Substitutions in an antibody Fv against a PqqD family chaperone

The target is a PqqD family peptide modification chaperone from Lactobacillales.

Target sequence: MNLKIYVKDINVRVRKFRDDYYLLANGKTYLLNYLGAVVLKYINTDIDIKDLVFKIKSVFSEQSEETIESDIQAFITFLLDEEVIIEDE

Starting Fv, numbered sequentially along each chain: VH: QVQLVQSGAEVKKPGASVKVSCKASGYTFTDYDINWMRQAPGQGLEWMGWIDAEDGDTTYADKFQGRVTFTLDTSISTAYMELSRLRSDDTAVYYCARMLDFSPTSLDYWGQGTLVTVSS VL: DVVMTQSPLSLPVTLGQPASISCRSSQSYLAPFFQVVLHWYLQKPGQSPQLLIYLVSNRASGVPDRFSGSGSGTDFTLKISRVEAEDVGVYYCMQGFGGTFTFGQGTKLEIK

In silico complex, binder last:
């Protein structure tokens, strides 16, 4: 799966305030951690999910690649269900 | 010092409306969102929604959607909550509390509460 | 809708003894990607609620260090290492995922 097929919806913003990242989407506000901000940064870029897992593994060396990939897929599913991102065909 | 001062107690008949005020002082009113909660006698806290103090955008809890309206008068640093079509089970203490405008992390200062009694 | 379930609902405690209050969420917060917006409030008799703990484990200003919060996933705990008479009241957890708030039912702490 390549993340280039997804695009953030037009009303979605990611903002940093002090030491925290905020996802503003569809009238809702979510408090991201660093890893959530990283995944959102790579949405609509030419990166395969396995390459993103590798980048994240270099920071979270305690987690298996399978666990990181599963977590990213669950997060993408959430972002699609909440219409934070959409599939751009 | 930060203070939220609410209007006085109200007694209403079923079917009426009530409007509770929440006057803020000791901080920049537009920097903090105002949340509204209620607490029926002997019961727990229930969140009703919030209003963005900068632009007036509102979020209402599903239970109150269509019956509650939040408004502001920024010239006097005051928020209002209006609840319509009152029923006896709307009898409660109503609270305002402040929250940062885009960081919905905590309700750090609360008003003193306003008792609204709905009875025949 | 998220349901926050507190346990116990009534907590009689002997002065000087520890107390522990549980809060369970019906929803997991996707912890690797989101911070957990979970707060604790104390409502003393006849008073408005006051913030004790924010974002799971951070004490609010002026809150004694005998109060601590912990938890992850769906399970969160407020602990009081040594209960004092001033700790009497009703404790509420609150979650704020997505910018909407849900309170637990409350836990009434009393001195026995």
């Amino acid at each position: 799966m390549n993340l280039k097929i997804y695009v953030k919806d037009i009303n979605v913003r990611v903002r940093k305030f002090r030491d925290d990242y905020y996802l503003l989407a569809n009238g809702k506000t979510y408090l991201l951690n660093y890893l959530g901000a990283v995944v959102l940064k790579y949405i609509n870029t030419d990166i395969d999910i396995k390459d993103l897992v590798f980048k994240i593994k270099s920071v979270f060396s305690e987690q298996s690649e399978e666990t990181i990939e599963s977590d990213i897929q669950a997060f993408i599913t959430f972002l699609l269900d909440e219409e934070v991102i959409i599939e751009d065909e | 010092q930060v203070q939220l001062v609410q209007s006085g107690a109200e007694v209403k008949k079923p079917g009426a409306s009530v409007k509770v005020s929440c006057k803020a002082s000791g901080y920049t009113f537009t920097d903090y969102d105002i949340n509204w909660m209620r607490q029926a006698p002997g019961q727990g806290l229930e969140w009703m929604g919030w209003i963005d103090a900068e632009d007036g955008d509102t979020t209402y809890a599903d239970k109150f959607q269509g019956r509650v309206t939040f408004t502001l008068d920024t010239s006097i640093s005051t928020a209002y909550m209006e609840l319509s079509r009152l029923r006896s089970d709307d009898t409660a203490v109503y609270y305002c509390a402040r929250m940062l405008d885009f960081s919905p992390t905590s309700l750090d200062y609360w008003g003193q509460g306003t008792l609204v009694t709905v009875s025949s | 809708d998220v349901v926050m379930t507190q346990s116990p609902l009534s907590l009689p405690v002997t002065l000087g003894q520890p107390a522990s209050i549980s809060c369970r969420s019906s929803q997991s917060y996707l912890a690797p990607f989101f911070q957990v917006v979970l707060h604790w409030y104390l409502q003393k008799p006849g008073q408005s609620p006051q913030l004790l703990i924010y974002l799971v484990s951070n004490r609010a200003s002026g809150v004694p260090d005998r109060f601590s919060g912990s938890g992850s996933g769906t399970d969160f705990t407020l602990k009081i290492s040594r209960v004092e008479a001033e700790d009497v009241g009703v404790y509420y957890c609150m979650q704020g995922f997505g910018g909407t708030f849900t309170f637990g039912q409350g836990t009434k702490l009393e001195i026995k």

Every structure and every effect on binding here is computed, not measured.

1. Problem: Does heavy-chain L100R raise, lower or preserve predicted binding? Solution: It raises it. Leu100, in CDR-H3, has no stable contact with the target, while Arg100 sits near target Arg18. Like charges should repel, so the contacts do not explain the gain. This candidate becomes the template, the best design so far and the basis for further substitutions.

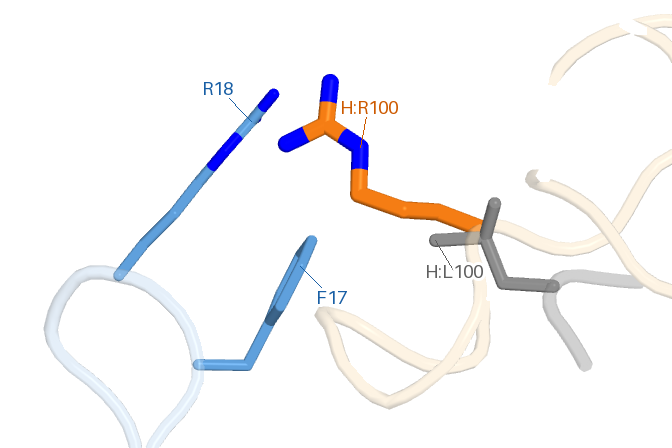
Heavy-chain L100R, with the old side chain gray, the new one orange, and target Phe17 and Arg18 blue. Here and below, any dashes link polar atoms that lie close in one sampled model; the text counts only contacts that most of the models share.

2. Problem: Rank heavy-chain S106A against the template: which is predicted to bind more strongly? Solution: Neither; they look equivalent. This CDR-H3 position makes no lasting contact as serine or alanine, although heavy-chain Pro104 now rests against target Tyr22. The template stays.

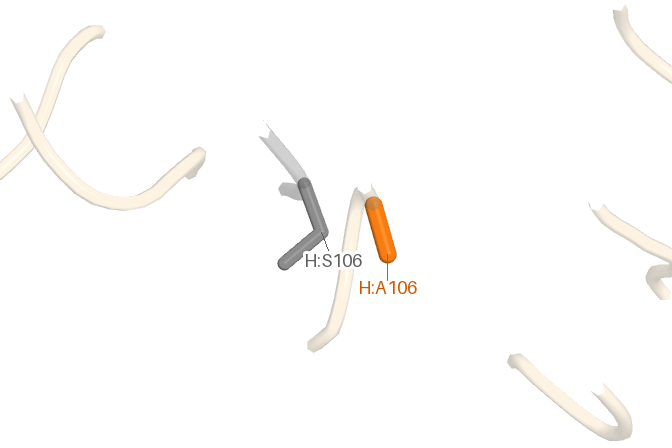
Heavy-chain S106A, with no target residue near enough to draw.

3. Problem: Should we expect heavy-chain D101R and S103N with light-chain Y29F to boost binding? Solution: Yes, a boost is predicted. Asn103, like the serine before it, hydrogen-bonds to target Asp20 and Tyr22, and the other substituted positions have no steady contacts before or after. In CDR-L1, light-chain Phe34 gains target Leu23 and a backbone hydrogen bond to Asn33, while light-chain Pro32 loses its hold on target Asn33 and Asp71. No single substitution can be credited, and all are carried forward.

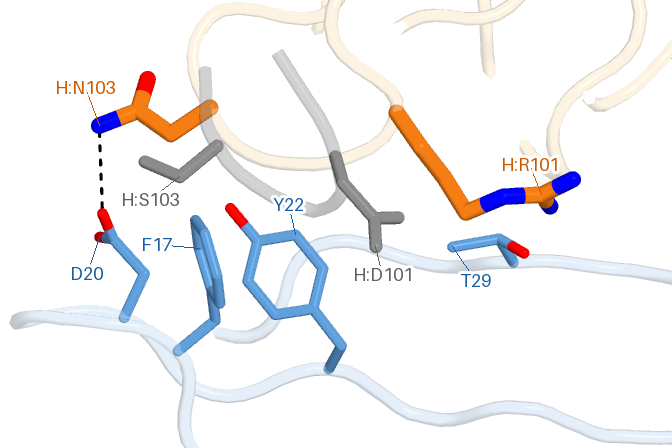
Heavy-chain S103N and D101R with target Phe17, Asp20, Tyr22 and Thr29.

4. Problem: Do heavy-chain R100D and N103S with light-chain V37L raise, lower or preserve predicted binding? Solution: They lower it sharply. Asp100 removes the like-charge pairing with target Arg18, and Leu37 presses on target Leu31, which valine only grazes. However, Ser103 loses the hydrogen bond to target Asp20, and light-chain Leu30 and Phe34 lose target Phe78 and Leu23, respectively. These losses may outweigh the gains. We keep the template.

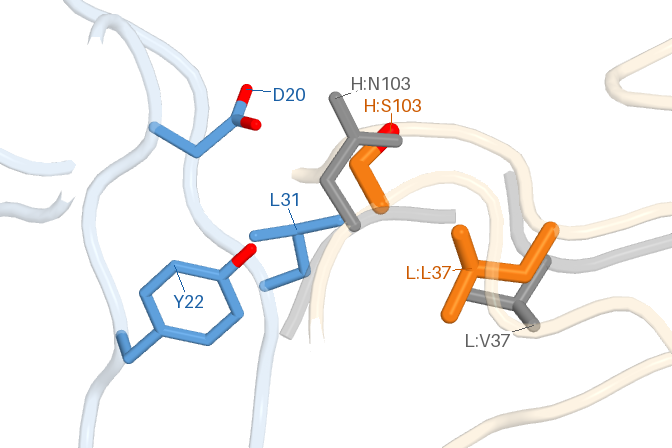
Heavy-chain N103S and light-chain V37L with target Asp20, Tyr22 and Leu31.

5. Problem: Which should bind more strongly, the template or a candidate with heavy-chain F102Y and light-chain T100R? Solution: The candidate is predicted to be stronger. Tyr102 preserves the aromatic packing against target Phe17 and Tyr22 while adding a hydroxyl. In CDR-L3, Arg100 just brushes target Lys28, where threonine has no stable contact. These small differences leave the gain unexplained. Both substitutions join the template.

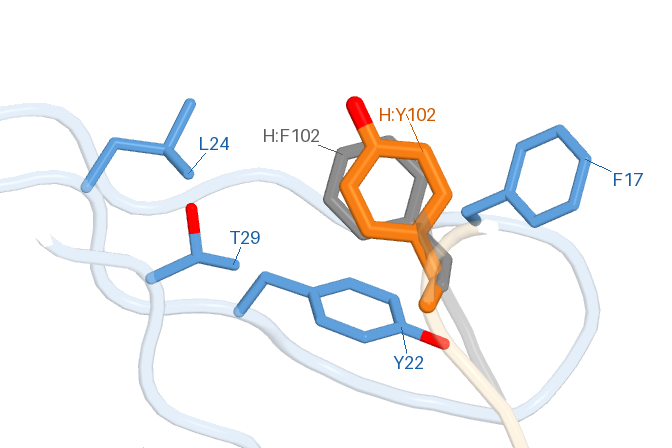
Heavy-chain F102Y with target Phe17, Tyr22, Leu24 and Thr29.

6. Problem: Should we expect light-chain P32L, F34G and G98V to boost binding? Solution: No, expect a steep decline. The candidate cannot be placed reliably on the target, so we reason from the template. There, Pro32 makes only glancing contact, Phe34 lies against target Leu23, Tyr30, Leu32, Phe75 and Phe78, and Gly98 bonds backbone to backbone with target Thr29. Removing the ring probably uncovers a hydrophobic patch, and valine may crowd the backbone pairing. The template stands.

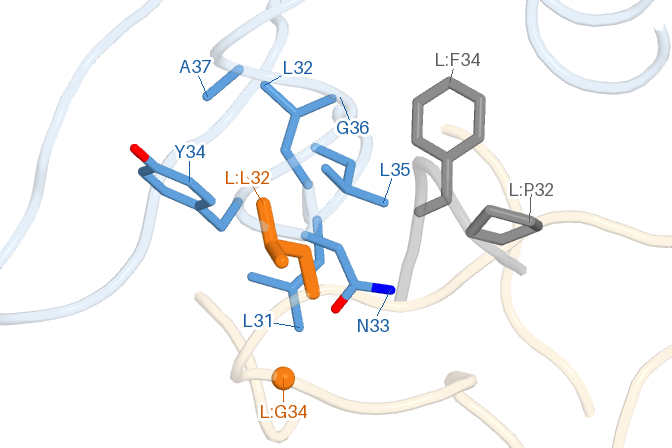
Light-chain P32L and F34G, laid onto the template's pose, with target residues Leu31 through Ala37.

7. Problem: Does heavy-chain N103Y raise, lower or preserve predicted binding? Solution: It lowers it greatly. Tyrosine still lies against target Asp20 and Leu31, but asparagine's hydrogen bond to Asp20 and the backbone bond to target Tyr22 disappear. Losing these polar links with no new contact in return probably explains the drop. Asn103 stays.

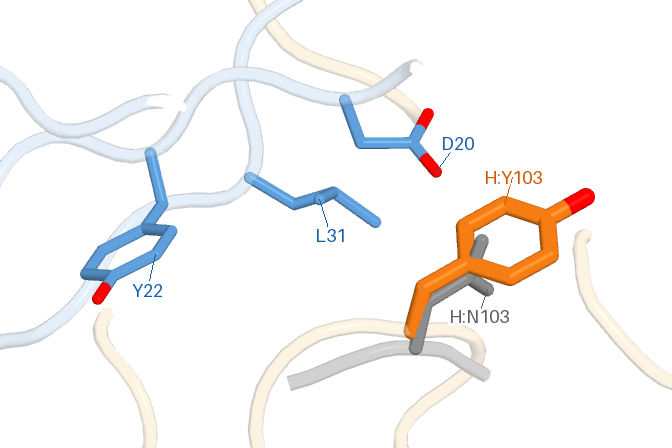
Heavy-chain N103Y with target Asp20, Tyr22 and Leu31.

8. Problem: How does a candidate with light-chain A31Q, Q35M and F97S rank against the template? Solution: The template is predicted to bind far more strongly, and we keep it. The candidate's position on the target is uncertain. In the template, Ala31 makes a backbone hydrogen bond to target Asn33, Gln35 bonds to target Asp20 and the backbone of Leu31 and Leu32, and Phe97 covers target Tyr30 and Phe78. Methionine lacks the amide and serine lacks the ring, so either could contribute.

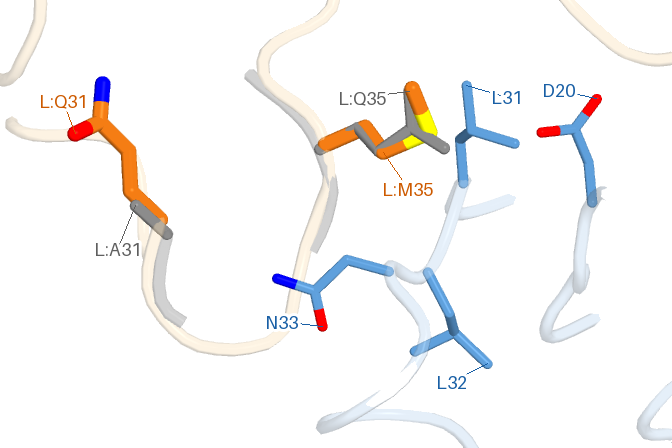
Light-chain Q35M and A31Q with target Asp20, Leu31, Leu32 and Asn33.

9. Problem: Should we expect a boost from heavy-chain S106A with light-chain A31E and P32K? Solution: Yes, stronger binding is predicted. Where proline only skims the surface, Lys32 forms a salt bridge with target Asp71, a hydrogen bond to Gln63 and a backbone bond to Asn33. Glu31 keeps alanine's backbone bond to target Asn33, Ala106 stays out of contact, and light-chain Phe34 gives up target Leu23 and Asn33. The new charge pair is a plausible cause, though it is not tested alone. All three substitutions enter the template.

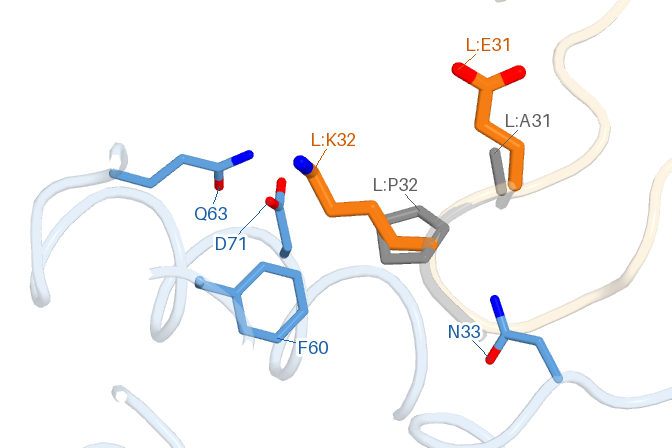
Light-chain P32K and A31E with target Asn33, Phe60, Gln63 and Asp71.

10. Problem: Do light-chain F33T and L55Y raise, lower or preserve predicted binding? Solution: They lower it. Phe33 nestles among the target's helical residues Leu35, Gly36, Val39, Asp71, Ile72 and Phe75. The smaller threonine no longer reaches Val39, Asp71 or Ile72, and light-chain Lys32 loses its salt bridge. Tyr55, in CDR-L2, adds a contact with target Leu31, apparently too little to compensate. The template is unchanged.

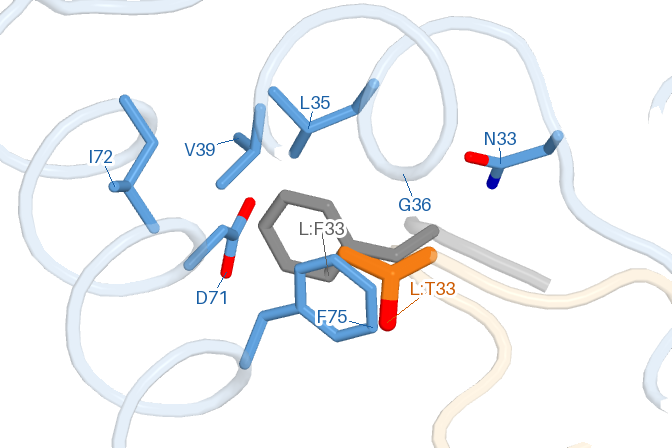
Light-chain F33T with target Leu35, Gly36, Val39, Asp71, Ile72 and Phe75.

11. Problem: Rank light-chain F33H against the template: which should bind more strongly? Solution: The template, by a wide predicted margin. Histidine keeps the backbone pairing with target Asn33 but loses Val39 and Ile72. As with threonine, a smaller, more polar side chain seems to suit this largely hydrophobic pocket poorly. Phe33 stays.

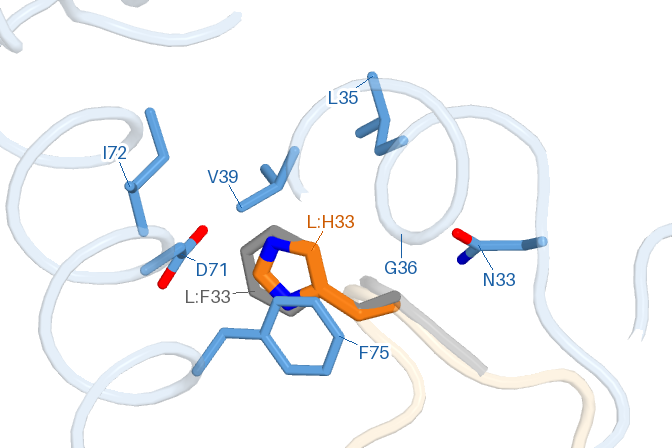
Light-chain F33H with target Asn33, Leu35, Val39, Ile72 and Phe75.

12. Problem: Should we expect light-chain L30F, F33N and G98N to boost binding? Solution: No, expect a large decline. No dependable bound structure emerges, so the new contacts are unknown. In the template, Leu30 touches target Phe78, Phe33 fills the helical pocket, and Gly98 pairs with target Thr29. A small, polar Asn33 probably hurts, although the other substitutions may share the blame. None is kept.

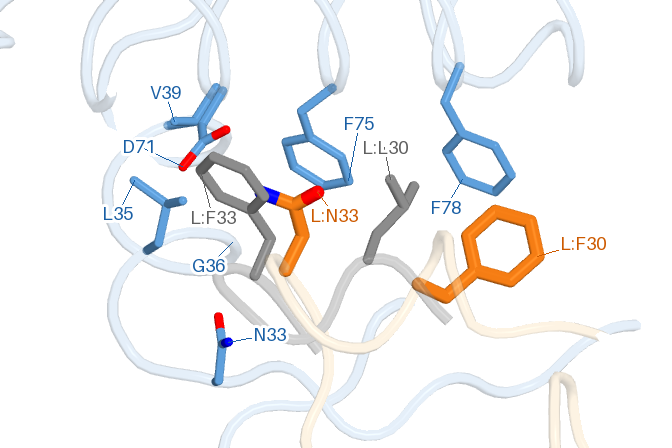
Light-chain F33N and L30F with target Asn33, Leu35, Val39, Phe75 and Phe78.

13. Problem: Do light-chain E31K and G98A raise, lower or preserve predicted binding? Solution: They lower it severely. Lys31 loses glutamate's backbone bond to target Asn33. Ala98 leans on target Lys28 and Tyr30 but lacks glycine's backbone bond with Thr29, suggesting that even a methyl group disturbs this close approach. Light-chain Leu30 also leaves target Phe78. The two substitutions' effects cannot be separated, and the template stays.

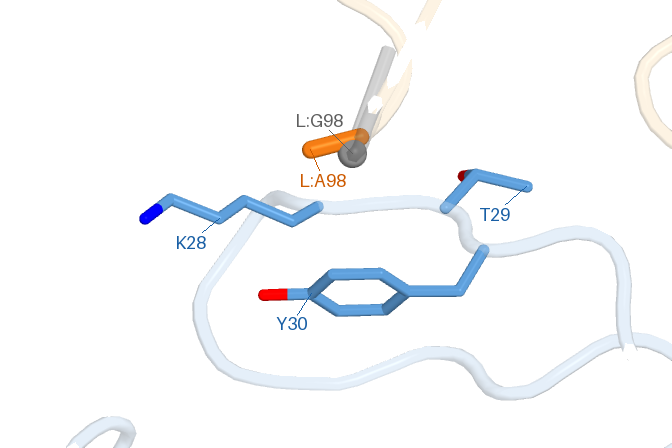
Light-chain G98A with target Lys28, Thr29 and Tyr30.

14. Problem: Which should bind more strongly, the template or a candidate with heavy-chain Y102I and light-chain K32D and F97Y? Solution: The template is predicted to be much stronger and is retained. Ile102 and Tyr97 keep their predecessors' packing partners, although heavy-chain Asn103 loses its backbone bond to target Tyr22. Asp32 drops the hydrogen bond to target Gln63 and replaces the salt bridge to Asp71 with neighboring negative charges. That repulsion probably contributes.

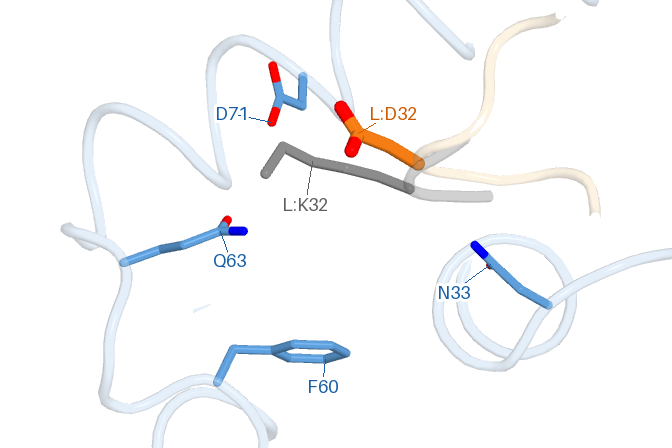
Light-chain K32D with target Asn33, Phe60, Gln63 and Asp71.

15. Problem: Should we expect heavy-chain N103W with light-chain L30Y and Q35H to boost binding? Solution: No, expect about the same binding. Trp103 rests on target Asp20 and Leu31 without asparagine's hydrogen bonds. His35 loses the bond to target Asp20 but keeps glutamine's other contacts, and the new tyrosine, like leucine, meets target Phe78. Heavy-chain Thr105 and light-chain Phe34 and Val37 now close around target Leu31, which may offset the lost bonds. The template stays.

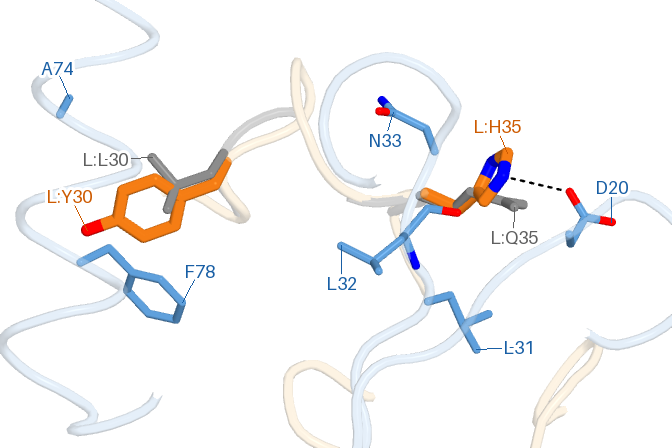
Light-chain Q35H and L30Y with target Asp20, Leu31, Leu32, Asn33 and Phe78.

The best design overall is candidate 9, which has a confidently modelled interface and is predicted to bind far better than the starting Fv. It carries heavy-chain L100R, D101R, F102Y, S103N and S106A, and light-chain Y29F, A31E, P32K and T100R.

Final sequence: VH: QVQLVQSGAEVKKPGASVKVSCKASGYTFTDYDINWMRQAPGQGLEWMGWIDAEDGDTTYADKFQGRVTFTLDTSISTAYMELSRLRSDDTAVYYCARMRRYNPTALDYWGQGTLVTVSS VL: DVVMTQSPLSLPVTLGQPASISCRSSQSFLEKFFQVVLHWYLQKPGQSPQLLIYLVSNRASGVPDRFSGSGSGTDFTLKISRVEAEDVGVYYCMQGFGGRFTFGQGTKLEIK

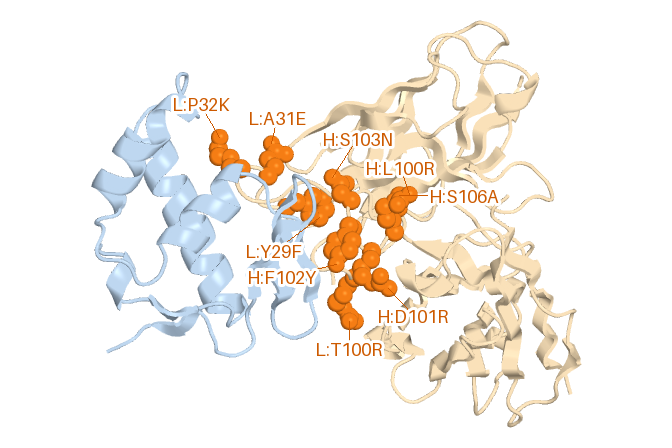
The whole final complex, with the target pale blue, the binder pale orange, and side chains that differ from the start as orange spheres.

What, then, does this target want? The predictions favor a hydrophobic core supplied by the light chain. The clearest case is Phe33, reaching target Val39 and Ile72. Light-chain Phe34 and Phe97 add rings against target Tyr30 and Phe78, while heavy-chain Tyr102 covers target Phe17 and Tyr22.

Around that core, the predictions favor a positive side chain at light-chain position 32, facing target Asp71, and glycines at light-chain 98 and 99, pairing with the backbone of target Thr29. The amides of heavy-chain Asn103 and light-chain Gln35 suit target Asp20, although aromatic replacements are tolerated in a combination that adds packing on target Leu31.

The predictions argue against smaller polar residues at light-chain 33 and against giving up the hydrogen bonds of heavy-chain Asn103 without compensation. On the weaker evidence of combined substitutions, they also disfavor an acid at light-chain 32, any side chain at light-chain 98, and removal of the rings at light-chain 34 and 97.